# Editing a minibinder against MobC

The target is the plasmid mobilization relaxosome protein MobC from Thermomonosporaceae.

Target sequence: MTTDKRGNDRSEPLQRRAKLGGGRRRERELRIRVSDQEYVEIHEAATRAGLACSAFVAKTVRTAIRKQRPVDGALVALHAELRNASRQVNAVGVNLNQLVRHANAYNEVPESVSWLAAYCFQVVRRAEAVIVELGRRLP

Starting binder: DDDDLEEIREEQKDNRKQLKKILKEIGKIYLRTGNIKGLKKRIKGLKEMLKEFKAFAISDQDEEFIEDLEELIEDYEEILKKKKKKKKKK

Predicted complex (target, then binder):
């Protein structure tokens, strides 16, 4: 006896939702309809990510929302700090240019100016590393 | 491309290029003034920084920083060689 009533889930109106256990609960439910191929692709991607299907979908949607509105609150704060740091490095660079112009006039580079220029180069690299890490977290 | 993160990356690339130019100008002042002590001290500091960057390279952006550092060190060492070789006329 072949009963296919529940075996055909290709555009099933009601999706099986994944439940999060324990600690932190999702209190709201979203229902989506997907094709058979979309279902397989989503399930395989979730498996590769080591996540339950519902967790994978939620994470992926939050990432997409970040591209439109960059991130949740913690990441928004981090973006703001990075922008501020970038602007401060630029301002220091402008000041260093002026100091080097004066150094040309005096035919002498104070050691502090030379050290600061090199230190700022390192600071820029540290900021870039954080920026790259942020970009990797949202494939 | 109009991501806030992408704008910050572009600003930081500009900052890196500006600081590289500043360090090159400092090297030229060292050459012009004959400040061998300052030149050697800066070469030592840049080489220490290069070792740290290579030990913690995590992306192709690190490659650009490493290339800039290697270029700066080579420029400074070339300047040191010019002083050693004694320019020529005077």
């Amino acid at each position: 006896m072949t009963t296919d009533k529940r075996g055909n889930d290709r555009s099933e109106p009601l999706q099986r939702r994944a439940k999060l256990g324990g600690g932190r609960r999702r209190e709201r439910e979203l229902r989506i309809r997907v094709s058979d191929q979309e279902y397989v692709e989503i399930h395989e991607a979730a498996t590769r990510a080591g996540l339950a299907c519902s967790a994978f979908v939620a994470k992926t949607v939050r990432t997409a929302i970040r591209k439109q509105r960059p991130v949740d609150g913690a990441l928004v704060a981090l973006h703001a700090e990075l922008r501020n740091a970038s602007r401060q490095v630029n301002a220091v660079g402008v000041n260093l240019n002026q100091l080097v112009r004066h150094a040309n006039a005096y035919n002498e580079v104070p050691e502090s100016v030379s050290w600061l220029a090199a230190y700022c180069f390192q600071v820029v690299r540290r900021a870039e590393a954080v920026i790259v890490e942020l970009g990797r977290r949202l494939p | 491309d109009d991501d806030d993160l992408e704008e910050i990356r572009e600003e930081q690339k500009d900052n890196r290029k500006q600081l590289k130019k500043i360090l090159k100008e400092i090297g030229k002042i060292y050459l012009r003034t004959g400040n061998i002590k300052g030149l050697k001290k800066r070469i030592k500091g840049l080489k220490e920084m290069l070792k740290e960057f290579k030990a913690f390279a995590i992306s192709d952006q690190d490659e650009e920083f490493i290339e800039d550092l290697e270029e700066l060190i080579e420029d400074y060492e070339e300047i040191l060689k010019k002083k050693k070789k004694k320019k020529k006329k005077k």

Every structure and binding outcome here is computed, not measured.

## 1. Candidate p.Leu19Phe, p.Arg32Lys

What is the expected binding outcome of these edits to the starting binder?

Prediction: Probably improved binding, so this candidate becomes the parent for further edits. In the binder's first helix, Leu19 touches target Cys120 and Phe121, while Phe19 also reaches Val89, Gly93, Leu96 and Val124. The ring plausibly fills this hydrophobic patch better. Binder Lys32 may contribute too, keeping hydrogen bonds to target Asn104 and Asn107 and adding one to the Asn104 backbone.

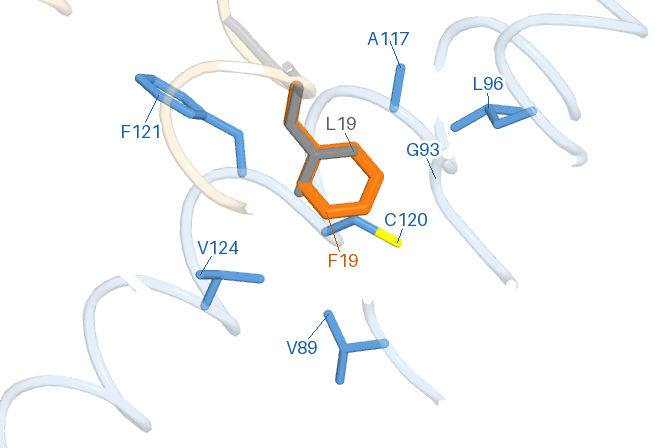
The p.Leu19Phe edit, old side chain gray and new orange, with target residues including Val89, Leu96 and Phe121 in blue. Throughout, dashed lines are the polar contacts of just the one model drawn; the description keeps to bonds found in a majority of the models.

## 2. Candidate p.Lys13Glu, p.Leu39Thr

Is the effect on affinity positive, negative, or null?

Prediction: Positive, and both edits carry forward. The contacts do not explain why. Binder Lys13 only grazes target Glu128, Glu13 puts a like charge beside it, and binder position 39 makes no lasting target contact.

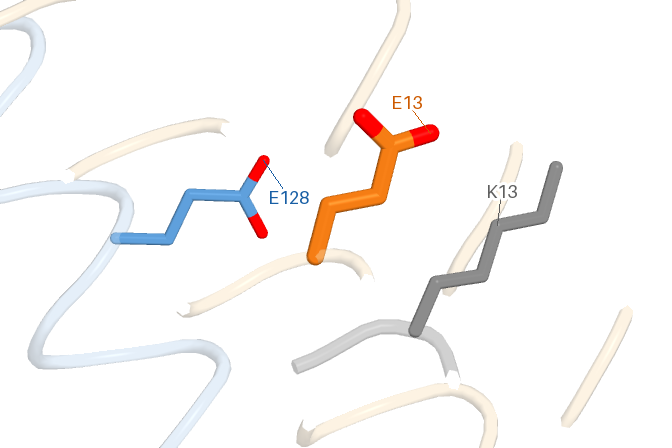
The p.Lys13Glu edit beside target Glu128.

## 3. Candidate p.Ile29Met, p.Phe65Ser

If the parent acquires these edits, which direction would binding move?

Prediction: Downward, most likely, so the parent stays. Binder Met29 keeps isoleucine's target partners, Ala103, Asn104 and Val109. The likelier cost lies in the third helix, where a small, polar serine cannot reproduce the packing of binder Phe65 against target Phe121, Gln122 and Arg125.

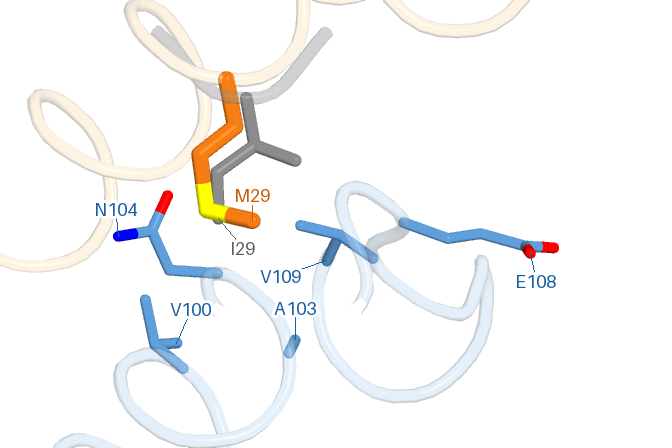
The p.Ile29Met edit with target Ala103, Asn104 and Val109.

## 4. Candidate p.Glu11Tyr, p.Met49Leu, p.Glu52Asp

What's the binding verdict on this trio?

Prediction: Unfavorable, with much weaker binding. The parent stays. Its Glu11 and Glu52 form salt bridges with target Arg83 and Arg126, and its Met49 lies against target Ala118 and Gln122. Removing one acid and shortening the other could break both bridges, but the candidate cannot be placed reliably.

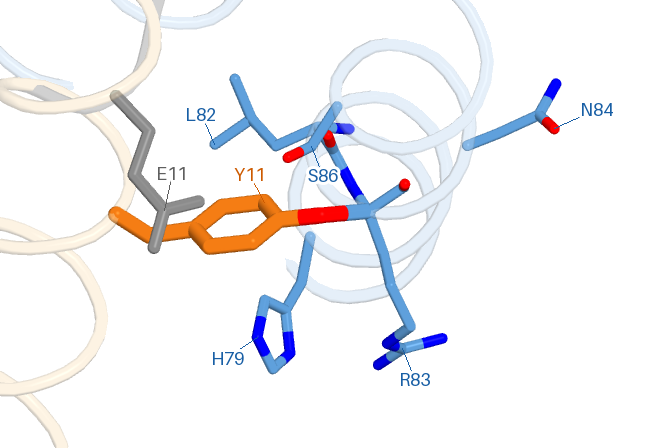
The p.Glu11Tyr edit near target Arg83 and Ser86.

## 5. Candidate p.Glu25Asp, p.Asp75Ile, p.Glu78Asp

What binding outcome is expected here?

Prediction: Probably unchanged binding, and the edits are not kept. Binder position 25 only brushes target Val100 with either acid, while positions 75 and 78 in the third helix have no stable target partner. Little seems to be at stake.

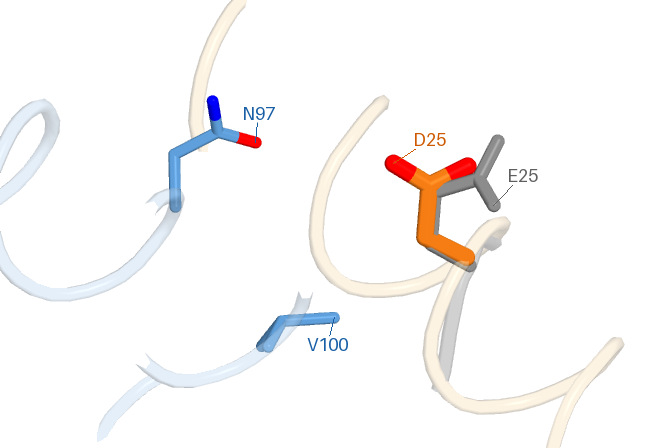
The p.Glu25Asp edit near target Asn97 and Val100.

## 6. Candidate p.Asp4Glu, p.Phe56Ser, p.Lys90Gln

Is their effect on affinity positive, negative, or null?

Prediction: Positive, making this the new parent. Binder Asp4 hardly reaches target His79 and Arg83, whereas the longer Glu4 rests against the histidine and forms a salt bridge with the arginine. That reach is a plausible cause, since binder positions 56 and 90 lack lasting target contacts, but it is not tested alone.

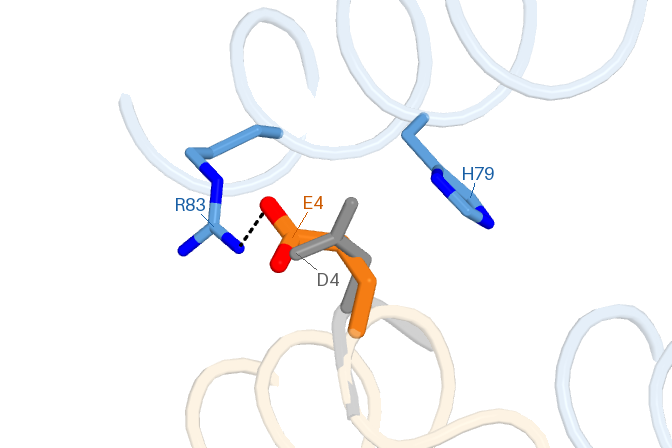
The p.Asp4Glu edit with target His79 and Arg83.

## 7. Candidate p.Ile29Leu, p.Ser59Pro

If the parent takes on this pair, which way would binding move?

Prediction: Downward, most likely, so neither is kept. Binder Leu29 meets the same target residues as Ile29, and Pro59 loses only a glancing contact with target Arg125. The contacts explain little, though leucine may fit less snugly or proline may strain the binder's loop.

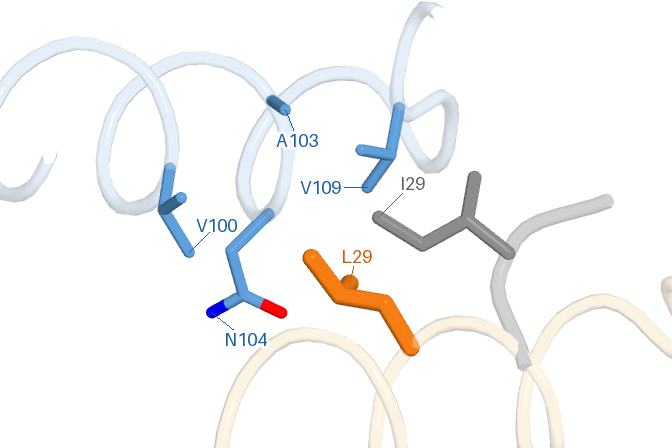
The p.Ile29Leu edit with target Ala103, Asn104 and Val109.

## 8. Candidate p.Gln12Arg, p.Ile29Phe

What's the binding verdict on these edits?

Prediction: Unfavorable, with far weaker binding and no trustworthy pose. The parent stays. Its Gln12 fits against target Ser86 and Val124, and its Ile29 against target Ala103, Asn104 and Val109. Either bulkier replacement might crowd its site.

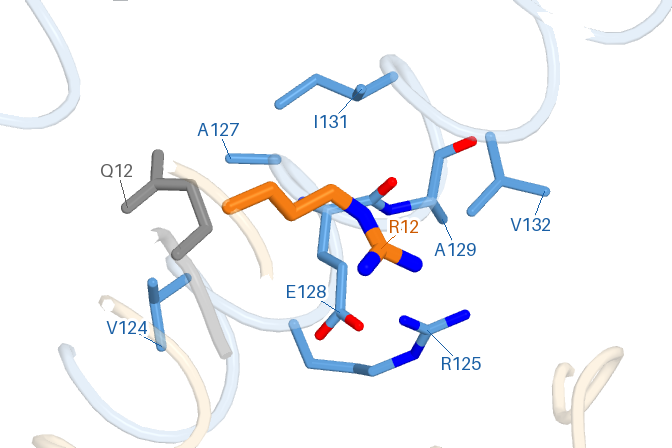
The p.Gln12Arg edit, laid onto the parent's pose, near target Val124, Glu128 and Ile131.

## 9. Candidate p.Glu4Asp, p.Phe19Leu

What is the expected binding outcome of this pair?

Prediction: Probably diminished binding, so the parent stands. Binder Asp4 keeps the salt bridge to target Arg83 but stops packing against His79. Binder Leu19 gives up target Val89, Gly93, Leu96 and Val124. This supports the earlier readings of both positions without separating their contributions.

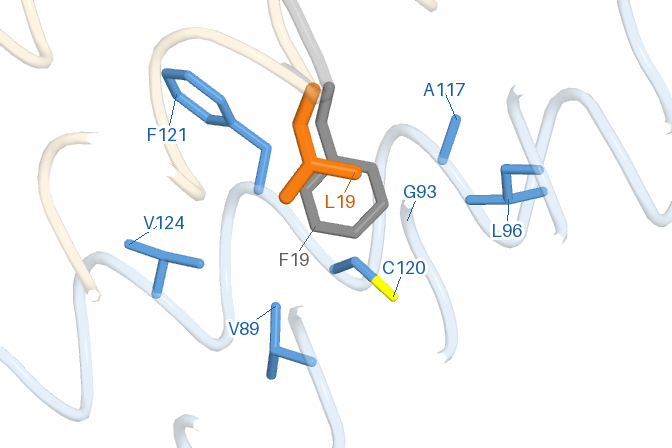
The p.Phe19Leu edit among target Val89, Leu96, Cys120 and Phe121.

## 10. Candidate p.Ile8Leu, p.Lys20Arg, p.Leu23Glu

Is the effect on affinity positive, negative, or null?

Prediction: Strongly negative, and the edits are dropped. Binder Leu8 retains isoleucine's contacts and adds target Ile131, but binder Arg20 loses lysine's contact with target Phe121. Binder Leu23 covers target Ala117, Ala118 and Phe121, whereas Glu23 offers only a hydrogen bond to the Ala118 backbone. Placing a charge on this nonpolar patch is probably costly.

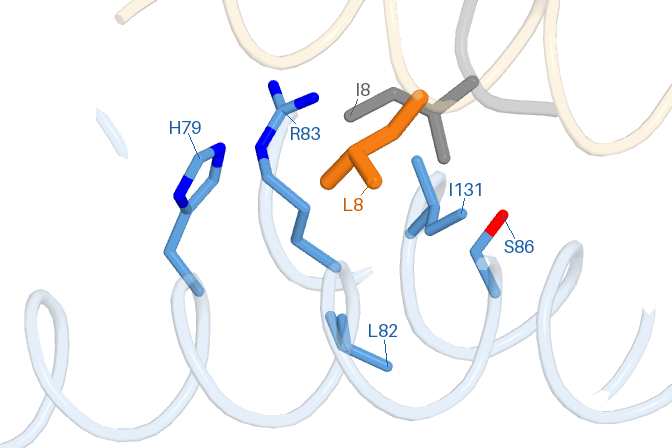
The p.Ile8Leu edit with target His79, Leu82, Arg83 and Ile131.

## 11. Candidate p.Glu4Met, p.Gln12Arg, p.Arg16Val

If the parent acquires this trio, where would binding go?

Prediction: Sharply downward, most likely, so the parent remains. Binder Met4 cannot form the salt bridge to target Arg83. Binder Val16 loses arginine's bridge to target Glu128 and its packing against Phe121 and Arg125. Binder Arg12 pairs with Glu128 instead but leaves target Ser86 and Val124. The new bridge apparently cannot repay these losses.

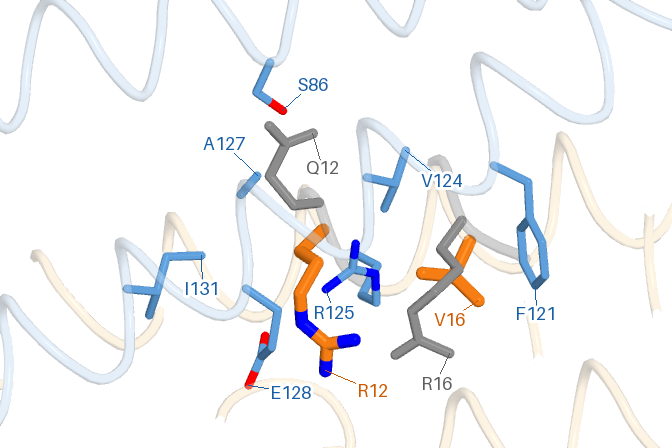
The p.Gln12Arg and p.Arg16Val edits with target Ser86, Val124, Glu128 and Ile131.

## 12. Candidate p.Tyr30Asn, p.Asp68Gln

What's the binding verdict here?

Prediction: Unfavorable, with much weaker binding and an uncertain pose. Neither edit is kept. Binder Tyr30 leans on target Val109 and hydrogen-bonds to Ser114, and asparagine is probably too short to do both. Binder Asp68 merely skims target Phe121, making its replacement the lesser suspect.

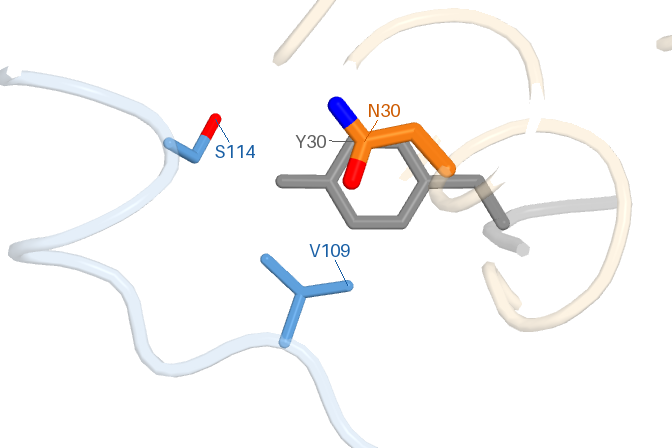
The p.Tyr30Asn edit, laid onto the parent's pose, with target Val109 and Ser114.

## 13. Candidate p.Ile8Gln, p.Met49Gly

What binding outcome is expected from these edits?

Prediction: Probably greatly diminished binding, leaving the parent in place. Binder Ile8 nestles against target His79, Leu82 and Arg83, and binder Met49 against target Ala118 and Gln122. Both edits remove hydrophobic surface, and glycine may loosen the second helix, though no dependable pose supports either explanation.

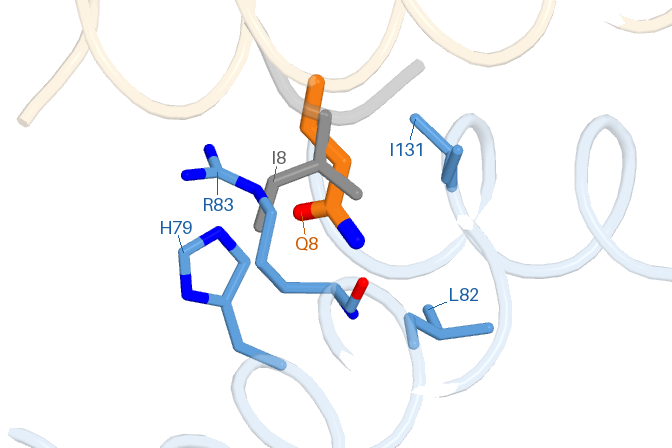
The p.Ile8Gln edit near target His79, Leu82 and Arg83.

## 14. Candidate p.Ile26Leu, p.Arg42Ser, p.Phe65Asp

Is this trio's effect on affinity positive, negative, or null?

Prediction: Strongly negative, with no reliable placement, so the parent stays. Its Ile26 touches target Val100 and Val109, and its Arg42 pairs with target Glu111. Either contact could suffer. Aspartate at binder position 65 also swaps a ring for a charge beside target Phe121, and candidate 3 likewise suggests that this ring matters.

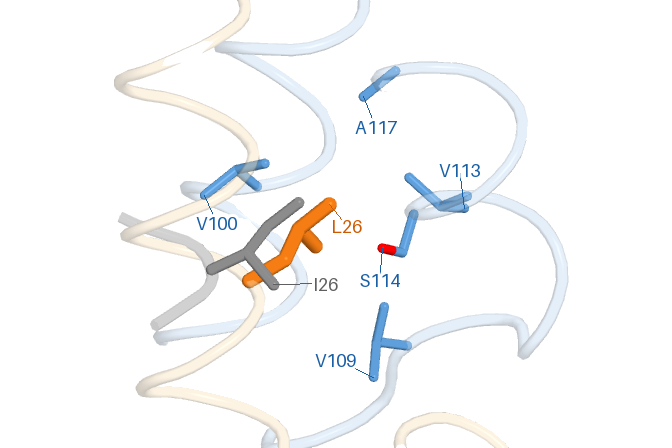
The p.Ile26Leu edit near target Val100, Val109 and Ser114.

## 15. Candidate p.Gln61Asp, p.Leu69Val

With these edits in the parent, which direction would binding move?

Prediction: Probably nowhere, and the parent is retained. Binder position 61 stays at the fringe near target Arg125, while the smaller binder Val69 still reaches target Phe121, apparently preserving enough hydrophobic contact.

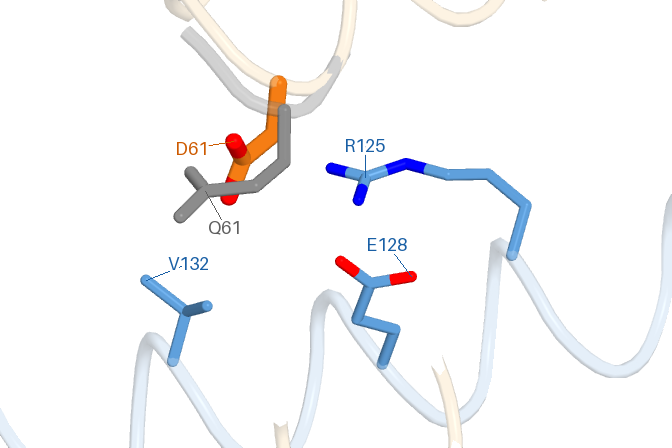
The p.Gln61Asp edit near target Arg125, Glu128 and Val132.

## 16. Candidate p.Arg42Gln, p.Phe53His

What's the binding verdict on this pair?

Prediction: Indifferent, with no real change, so neither is adopted. Binder Gln42 loses the salt bridge to target Glu111 but still touches Ser114. Binder His53 gives up target Arg125 and Arg126 while gaining a hydrogen bond to Gln122. The lost second-helix contacts seem dispensable or compensated.

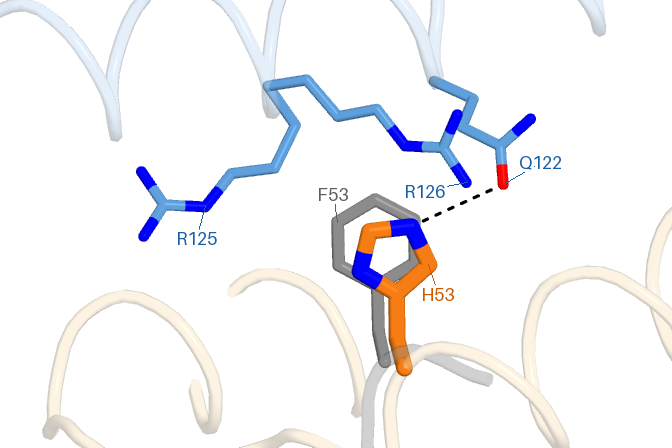
The p.Phe53His edit with target Gln122, Arg125 and Arg126.

## 17. Candidate p.Ile22Val, p.Leu23Phe

What is the expected binding outcome of these neighboring edits?

Prediction: Probably greatly diminished binding, so the parent holds. Binder Ile22 contacts target Leu96 and Asn97, which valine may struggle to reach. Binder Leu23 sits against target Ala117, Ala118 and Phe121, where a ring may be too bulky. With the pose unresolved, both ideas are tentative.

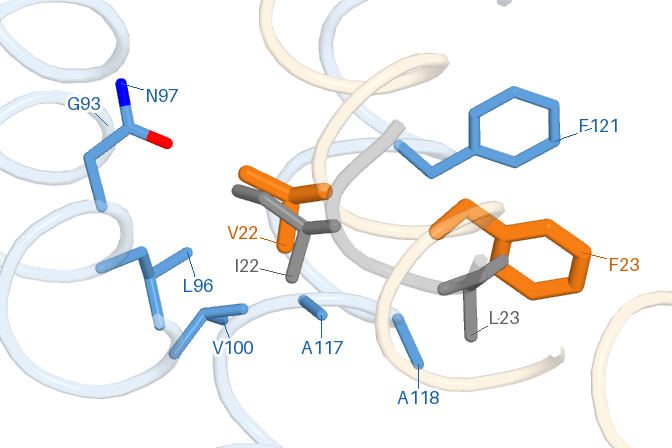
The p.Ile22Val and p.Leu23Phe edits near target Leu96, Asn97, Ala117 and Phe121.

## The resulting design and what MobC wants

The best design is candidate 6, predicted to bind far better than the start. It carries p.Asp4Glu, p.Lys13Glu, p.Leu19Phe, p.Arg32Lys, p.Leu39Thr, p.Phe56Ser and p.Lys90Gln.

Final binder: DDDELEEIREEQEDNRKQFKKILKEIGKIYLKTGNIKGTKKRIKGLKEMLKEFKASAISDQDEEFIEDLEELIEDYEEILKKKKKKKKKQ

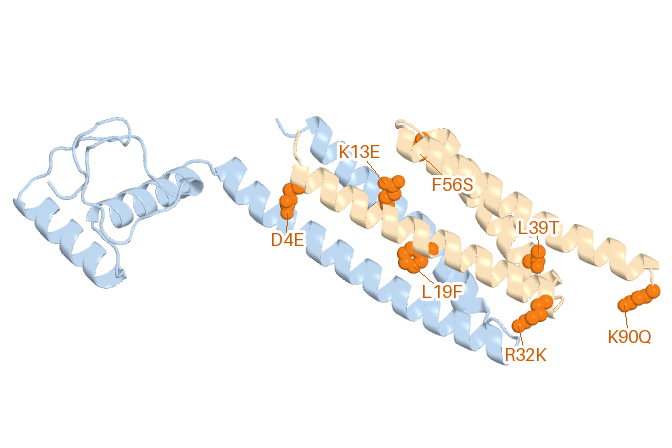
The final complex, target pale blue and binder pale orange, with side chains that differ from the start as orange spheres.

Because every candidate combines edits, preferences at single positions are inferences. The predictions favor a long first helix with closely fitted hydrophobic side chains. Binder Phe19 spans the target patch around Val89, Leu96 and Phe121, supported by aliphatic binder residues Ile8, Ile22, Leu23, Ile26 and Ile29, and by Tyr30, which both packs and hydrogen-bonds. From the other helices, binder Met49 and Phe65 cover the target surface from Ala118 to Arg125.

Around this core, the predictions favor glutamates at binder positions 4 and 11 facing target Arg83, and at 52 facing target Arg126. They also favor a neutral Gln12 on the binder, and its Arg16 paired with target Glu128.

They disfavor candidates that put charge or extra bulk at binder positions 12 or 23, replace Ile29, or place small or polar residues at 8, 30, 49 or 65. The combinations tried at binder positions 25, 61, 69, 75 and 78, like p.Arg42Gln with p.Phe53His, leave predicted binding about the same.